Target, a four-helix bundle protein (possibly a single domain of it): MHGENPLRTRRKQFALRVMKLVDALPNTRAGDVIGRQVLRAATSVGANYRAAKRGRSRAEFCAKLGIVEEACDECSYWLELLCESGMVAAEALDDLMREANEVTAMVVASIRTARD

Starting binder, a 119-residue nanobody: QVKLQESGGGLVQPGGSLRLSCASSVPMEDVVAMGWYRQAPGKQRELVAGIFSKGDADYADSVKGRFTISRDDAKNTVFLQMNSLTTEDTAVYYCNAFVAIDFLAGNYWGQGTQVTVSS

Structure prediction before any mutation:
Amino acid sequence: MHGENPLRTRRKQFALRVMKLVDALPNTRAGDVIGRQVLRAATSVGANYRAAKRGRSRAEFCAKLGIVEEACDECSYWLELLCESGMVAAEALDDLMREANEVTAMVVASIRTARD
Amino acid sequence: QVKLQESGGGLVQPGGSLRLSCASSVPMEDVVAMGWYRQAPGKQRELVAGIFSKGDADYADSVKGRFTISRDDAKNTVFLQMNSLTTEDTAVYYCNAFVAIDFLAGNYWGQGTQVTVSS
């Protein structure tokens, strides 16, 4: 009867939305290359975040979260490129790009909190 | 909402023992680290002991060998076993958790439990 809100799995929802986006890209060389890159980066975000939570120290958490931050920034870059190239309509990407930027901001804030 | 509930404080004689518990409202898989801080009247809050998700523990020098921190993931609970207590251990003890959920990390605090060591 319950099953409230899946927002606690934002990293999974983000990766799944990127998968759906990639499956919808045009069957062109640029679409193929960018699709592989954004999907790799998007799945790397979740995997490395899980690894960070299982760290043995605050330093290890911060180091792993640094990898997550890099992957998030890379995701944002590829999504911007899909939008600016006209390969995907801006309105189809708006929410996903906003999510990528929000995840980046949260990761940066989490690193700061861990260092305090 | 992350909530921490401390228990086990009280009055004890010097040389005695107490066991503090801190129950977390979130699963321990989301808890990167938990620990205990204490604050005596007129003093700054200080770290007593901390434990990470893999079980590594860290202790303040003043409690090494007397205090032991442990965790029970099935109960979402961290324990502080305090032995050989002295009057200098009198303080309010606060549970702290560093929790990471969906890219958000934060420090959360319990309301504190009083430990009083006196004759």

The site combines helical target residues, including Tyr49, Lys53, Arg58, Phe61, Met106 and Ser110, with loop residues such as Glu4 and Arg56. Residues are numbered sequentially along each chain, not by an antibody scheme, and CDR1 to CDR3 are the nanobody's binding loops. All structures and binding effects here are computed estimates that experiments would have to confirm.

Each mutant is made from, and compared with, the best design so far, called the template. The first template is the starting binder, which the prediction cannot place reliably on the target.

What happens with asparagine in place of Phe52 and phenylalanine in place of Lys54, both in the binder's CDR2?

Result: The mutant ranks lower, and the template stays. Neither design has a dependable pose, so contacts cannot explain the difference.

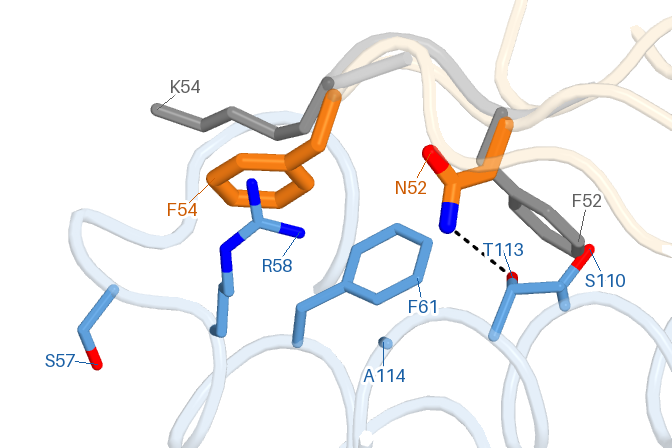
Asparagine in place of Phe52 and phenylalanine in place of Lys54 near target Arg58, Phe61 and Thr113, with the old binder overlaid on the new pose (old side chains gray, new orange, target blue). In every panel, a dashed line is a polar contact in that particular model; only those that persist from model to model count as bonds in the text.

What about glycine in place of Asp30 in CDR1, together with valine in place of Phe103 in CDR3?

Result: Predicted affinity decreases, and neither mutation is kept. The binder gives up a charge and an aromatic ring, but with both poses uncertain, the cause is unclear.

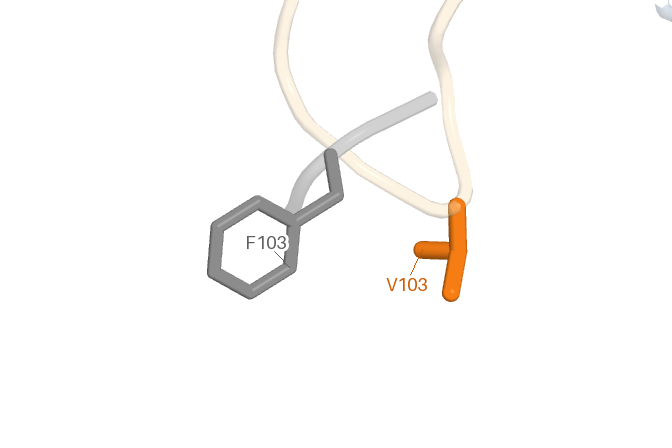
Valine in place of Phe103, with the old binder overlaid on the new pose and no target residue near enough to draw.

How does the binder fare with threonine in place of Asp102 in CDR3?

Result: It comes out behind in the prediction, so the starting binder remains the template. There is still no trustworthy interface to interpret.

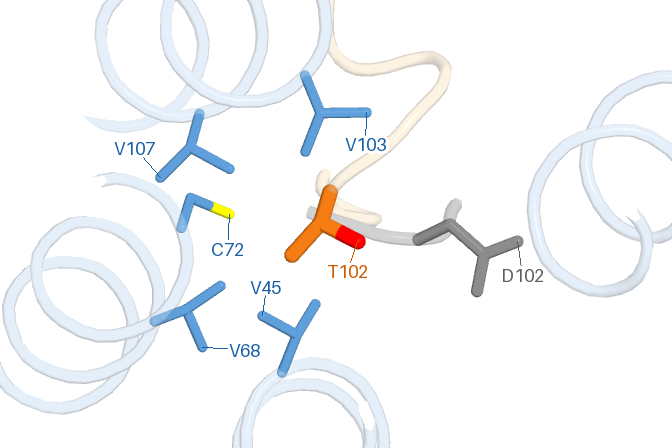
Threonine in place of Asp102 near target Val45, Val68, Val103 and Val107, with the old binder overlaid on the new pose.

What does glutamate in place of Ala33 do in CDR1?

Result: Predicted affinity increases greatly, and this mutant becomes the template. The binder now takes a well-defined pose, with its Glu33 forming a salt bridge to target Arg58. Alanine's methyl group offers arginine no charge partner, so the longer, negative side chain probably helps fix the binder's orientation.

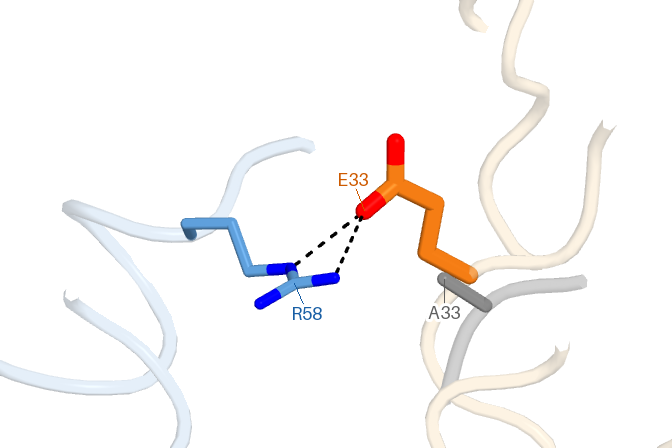
Glutamate in place of Ala33, with target Arg58.

What is the effect of glutamine in place of Asp56 in CDR2?

Result: Predicted affinity is essentially unchanged, and the template stays. Binder Asp56 rests against target Arg56, whereas glutamine only grazes it. That contact seems to contribute little in this template.

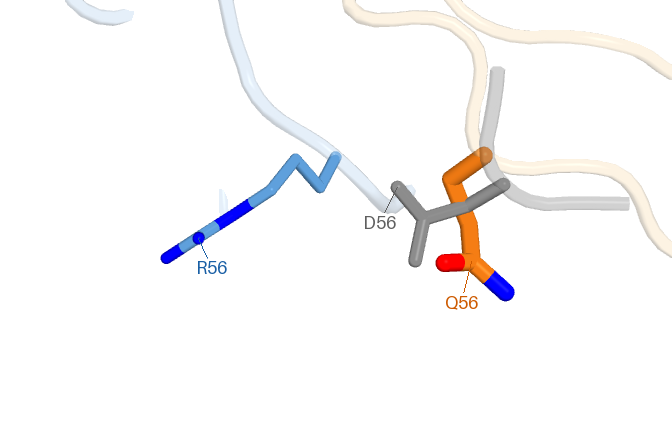
Glutamine in place of Asp56, with target Arg56.

How does tyrosine in place of Phe98, in CDR3, compare?

Result: The modelled interaction gets weaker, so the mutation is dropped. Both rings lie against target Arg58, Phe61, Thr113 and Ala114. Tyrosine adds hydrogen bonds to target Thr113 and the backbone of Ser110 and Ala114, while binder Ala100 and Ala105 also gain contacts. These gains do not explain the outcome, though burying a hydroxyl may cost more than its new bonds repay.

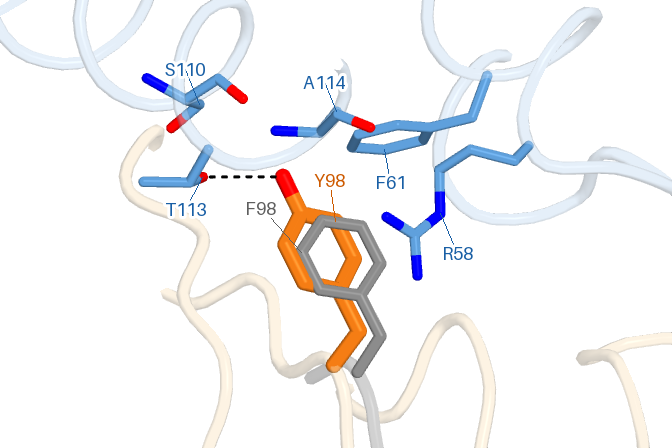
Tyrosine in place of Phe98, with target Arg58, Phe61, Ser110, Thr113 and Ala114.

What follows from proline in place of Ala100 in CDR3?

Result: The mutant ranks far lower and is set aside. Binder Ala100 touches target Phe61 and makes a backbone hydrogen bond to target Lys53, but with proline no reliable pose remains. Proline restricts the backbone and lacks an amide hydrogen, either of which could disrupt this stretch of the loop.

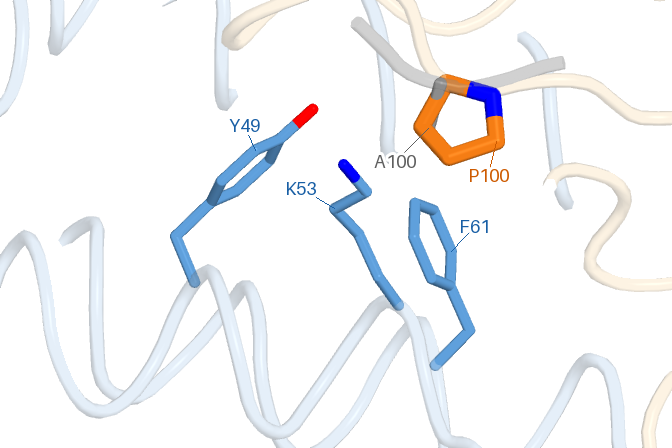
Proline in place of Ala100, with target Tyr49, Lys53 and Phe61.

What happens with histidine in place of Pro27 in CDR1 and leucine in place of Phe98 in CDR3?

Result: The pair is expected to enhance affinity, and both mutations enter the template. Binder position 27 has no consistent target contact before or after. Leu98 keeps the ring's contacts with target Arg58, Phe61 and Ala114 but loses Thr113. Elsewhere, binder Ala105 now meets target Phe61, and binder Lys54 leaves target Arg56. A smaller hydrophobic residue may let CDR3 settle better, but neither mutation is tested alone.

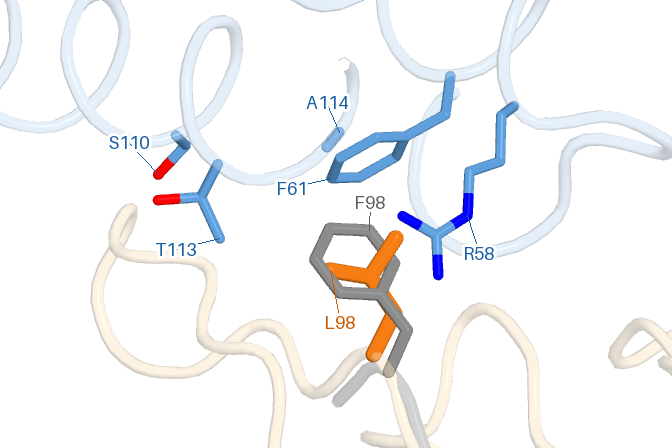
Leucine in place of Phe98, with target Arg58, Phe61, Ser110, Thr113 and Ala114.

What about glutamine in place of Asp56 in CDR2, combined with serine in place of Ala100 in CDR3?

Result: The modelled interaction gets stronger, and both mutations are carried forward. Gln56 still touches target Arg56, without the salt bridge that Asp56 makes in this template. Ser100 preserves alanine's contacts and adds a hydrogen bond to target Tyr49. The backbones of binder Ile101 and Asp102 also bond to that tyrosine, and binder Phe103 reaches target Val68. Serine is the likelier contributor, although glutamine's neutral showing alone comes from an earlier template.

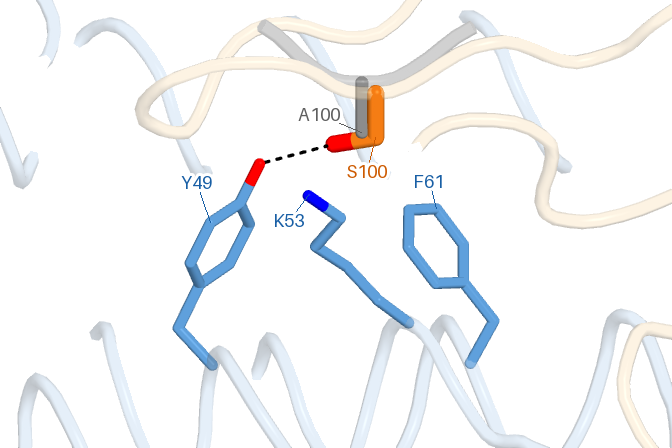
Serine in place of Ala100, with target Tyr49, Lys53 and Phe61.

How does the binder respond to arginine in place of Gly106 in CDR3?

Result: It ranks about the same, and glycine stays. Either residue only brushes target Thr113, suggesting that the long, charged side chain finds neither a partner nor an obstacle.

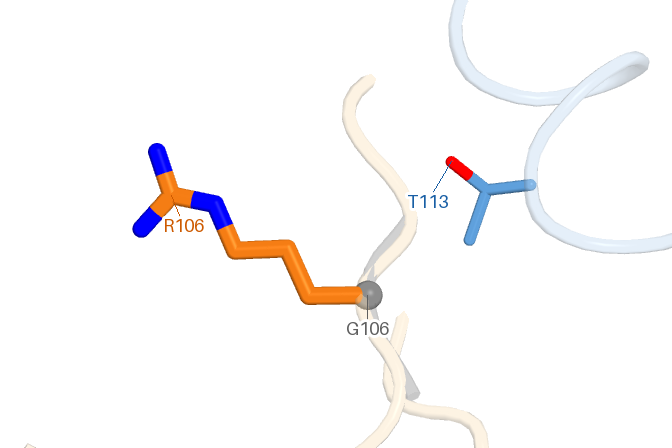
Arginine in place of Gly106, with target Thr113.

What comes of leucine in place of Glu33 in CDR1 and tyrosine in place of Phe103 in CDR3?

Result: Predicted affinity decreases sharply, leaving the template as it is. The pose becomes uncertain. Leucine cannot form the salt bridge to target Arg58. Tyrosine adds a polar group to a ring that, in the template, sits in a largely hydrophobic pocket including target Val45, Tyr49, Val68, Val103, Met106 and Val107. Either mutation, or both, could be responsible.

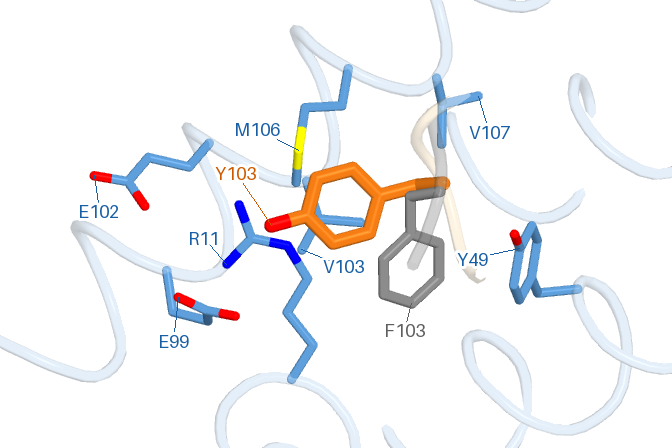
Tyrosine in place of Phe103, overlaid on the template's pose near target Arg11, Tyr49, Val103, Met106 and Val107.

What does glycine in place of Ser100 do in CDR3?

Result: The mutant comes out far behind in the prediction, so serine stays. The binder can no longer be placed with confidence. Glycine has no side chain to bond with target Tyr49 or lean on target Phe61, and its flexibility may also loosen the loop.

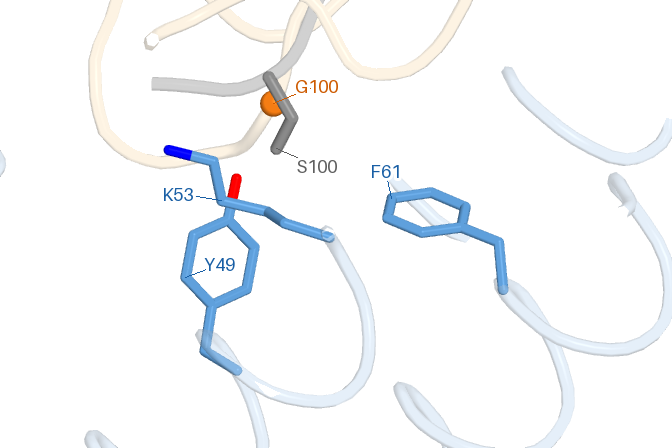
Glycine in place of Ser100, with target Tyr49, Lys53 and Phe61.

How do asparagine in place of Asp30 and tryptophan in place of Glu33, both in CDR1, affect the design?

Result: They are expected to reduce affinity greatly and are not kept. In the template, binder Asp30 forms salt bridges with target Arg8 and Lys53, and binder Glu33 with target Arg58. The mutant lacks both charges and has no settled pose. Lost charge pairing is a plausible cause, though tryptophan's bulk may matter too.

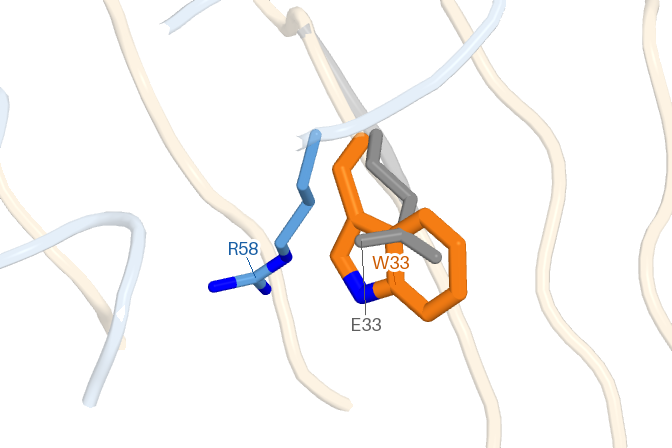
Tryptophan in place of Glu33, overlaid on the template's pose beside target Arg58.

What is the effect of histidine in place of Glu29 in CDR1?

Result: The mutant ranks higher and becomes the template. Binder Glu29 has a salt bridge to target Arg8, whereas histidine only skims target Glu4 and Lys53. Binder Asp30 gains a hydrogen bond to the backbone of target Glu4, despite nearing its negative charge, and binder Ile101 meets target Gly3. A closer fit to this target loop may outweigh the lost salt bridge.

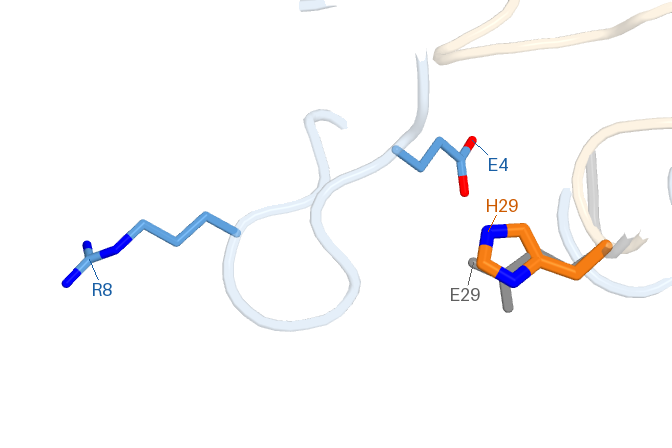
Histidine in place of Glu29, with target Glu4 and Arg8.

How does leucine in place of Ala105, in CDR3, compare?

Result: The modelled interaction gets much weaker, and alanine stays. Leucine retains the contacts with target Phe61 and Ser110 and adds Thr113 and Ala114. However, binder Leu98 loses target Arg58, and binder Asp30 loses its bond to target Glu4, while binder Lys54 regains target Arg56. The larger side chain may shift the binder out of its close fit.

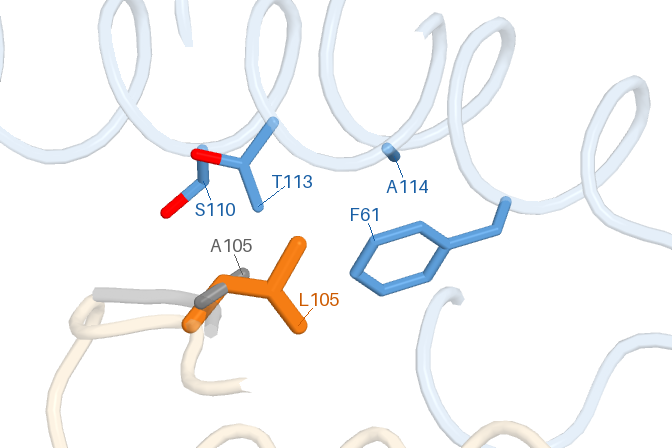
Leucine in place of Ala105, with target Phe61, Ser110, Thr113 and Ala114.

What happens with histidine in place of Asp30 in CDR1 and glutamate in place of Phe52 in CDR2?

Result: The design ranks far lower, and the template is retained. No convincing pose survives. Histidine removes the charge that pairs with target Lys53, and glutamate removes the ring lying along target Arg56, Ser57 and Arg58. The two effects cannot be separated, but an acid near these arginines does not rescue the pair.

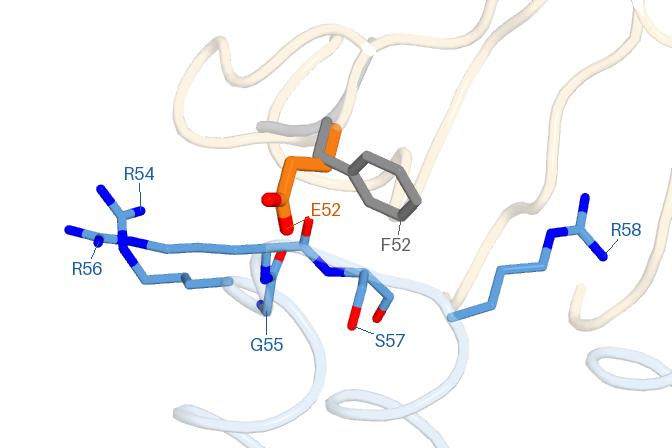
Glutamate in place of Phe52, overlaid on the template's pose beside target Arg54 through Arg58.

What does aspartate in place of Ser100 do in CDR3?

Result: Predicted affinity decreases steeply, so serine remains. Aspartate keeps the contacts with target Tyr49, Lys53 and Phe61, but binder Ile101 loses target Gly3 and Glu4, and binder Asp30 loses its hydrogen bond to that loop. A charge may be costly to bury beside two aromatic rings, even with the local hydrogen bonds intact.

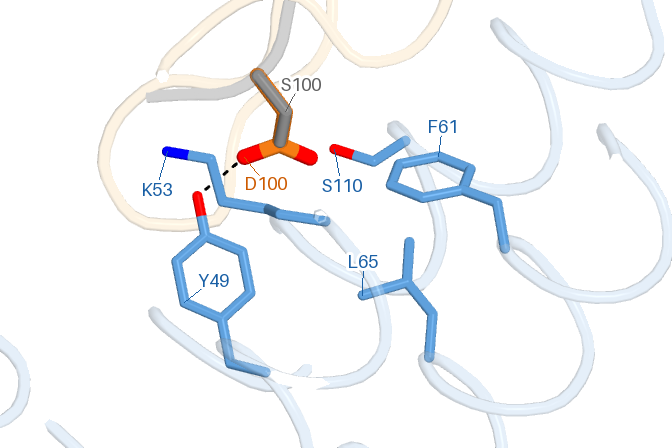
Aspartate in place of Ser100, with target Tyr49, Lys53, Phe61, Leu65 and Ser110.

The best design overall carries His27, His29, Glu33, Gln56, Leu98 and Ser100. It ranks far higher than the starting binder and has a confidently predicted interface.

Its sequence: QVKLQESGGGLVQPGGSLRLSCASSVHMHDVVEMGWYRQAPGKQRELVAGIFSKGQADYADSVKGRFTISRDDAKNTVFLQMNSLTTEDTAVYYCNALVSIDFLAGNYWGQGTQVTVSS

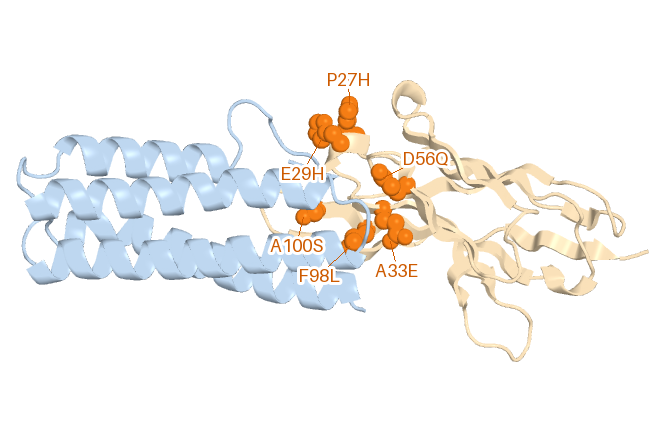
The final complex, with the target pale blue, the binder pale orange and side chains that differ from the start as orange spheres.

What does this target want from a binder?

The predictions favor glutamate at binder position 33, opposite target Arg58, the only single mutation to bring a large gain. Binder Asp30 pairs with target Lys53, and binder Phe52 covers target Arg56 to Arg58. An acid and an aromatic ring look worth keeping there, although both are replaced only in double mutants.

CDR3 carries most of the modelled interface. Its Phe103 fills the target's valine-rich pocket, which appears to suit a nonpolar ring, again without a test in isolation. Around target Phe61, the predictions favor a hydrophobic residue such as leucine at binder position 98, a small one at 105, and a small, uncharged side chain at 100, where serine can bond to target Tyr49. Binder positions 56 and 106 tolerate the substitutions tried.

The predictions disfavor proline, glycine or aspartate at binder position 100, tyrosine at 98, leucine at 105, and combinations that remove Glu33. Added contacts alone are a poor guide: binder Tyr98 and Leu105 gain some yet rank lower, while His29 gives up a salt bridge and ranks higher.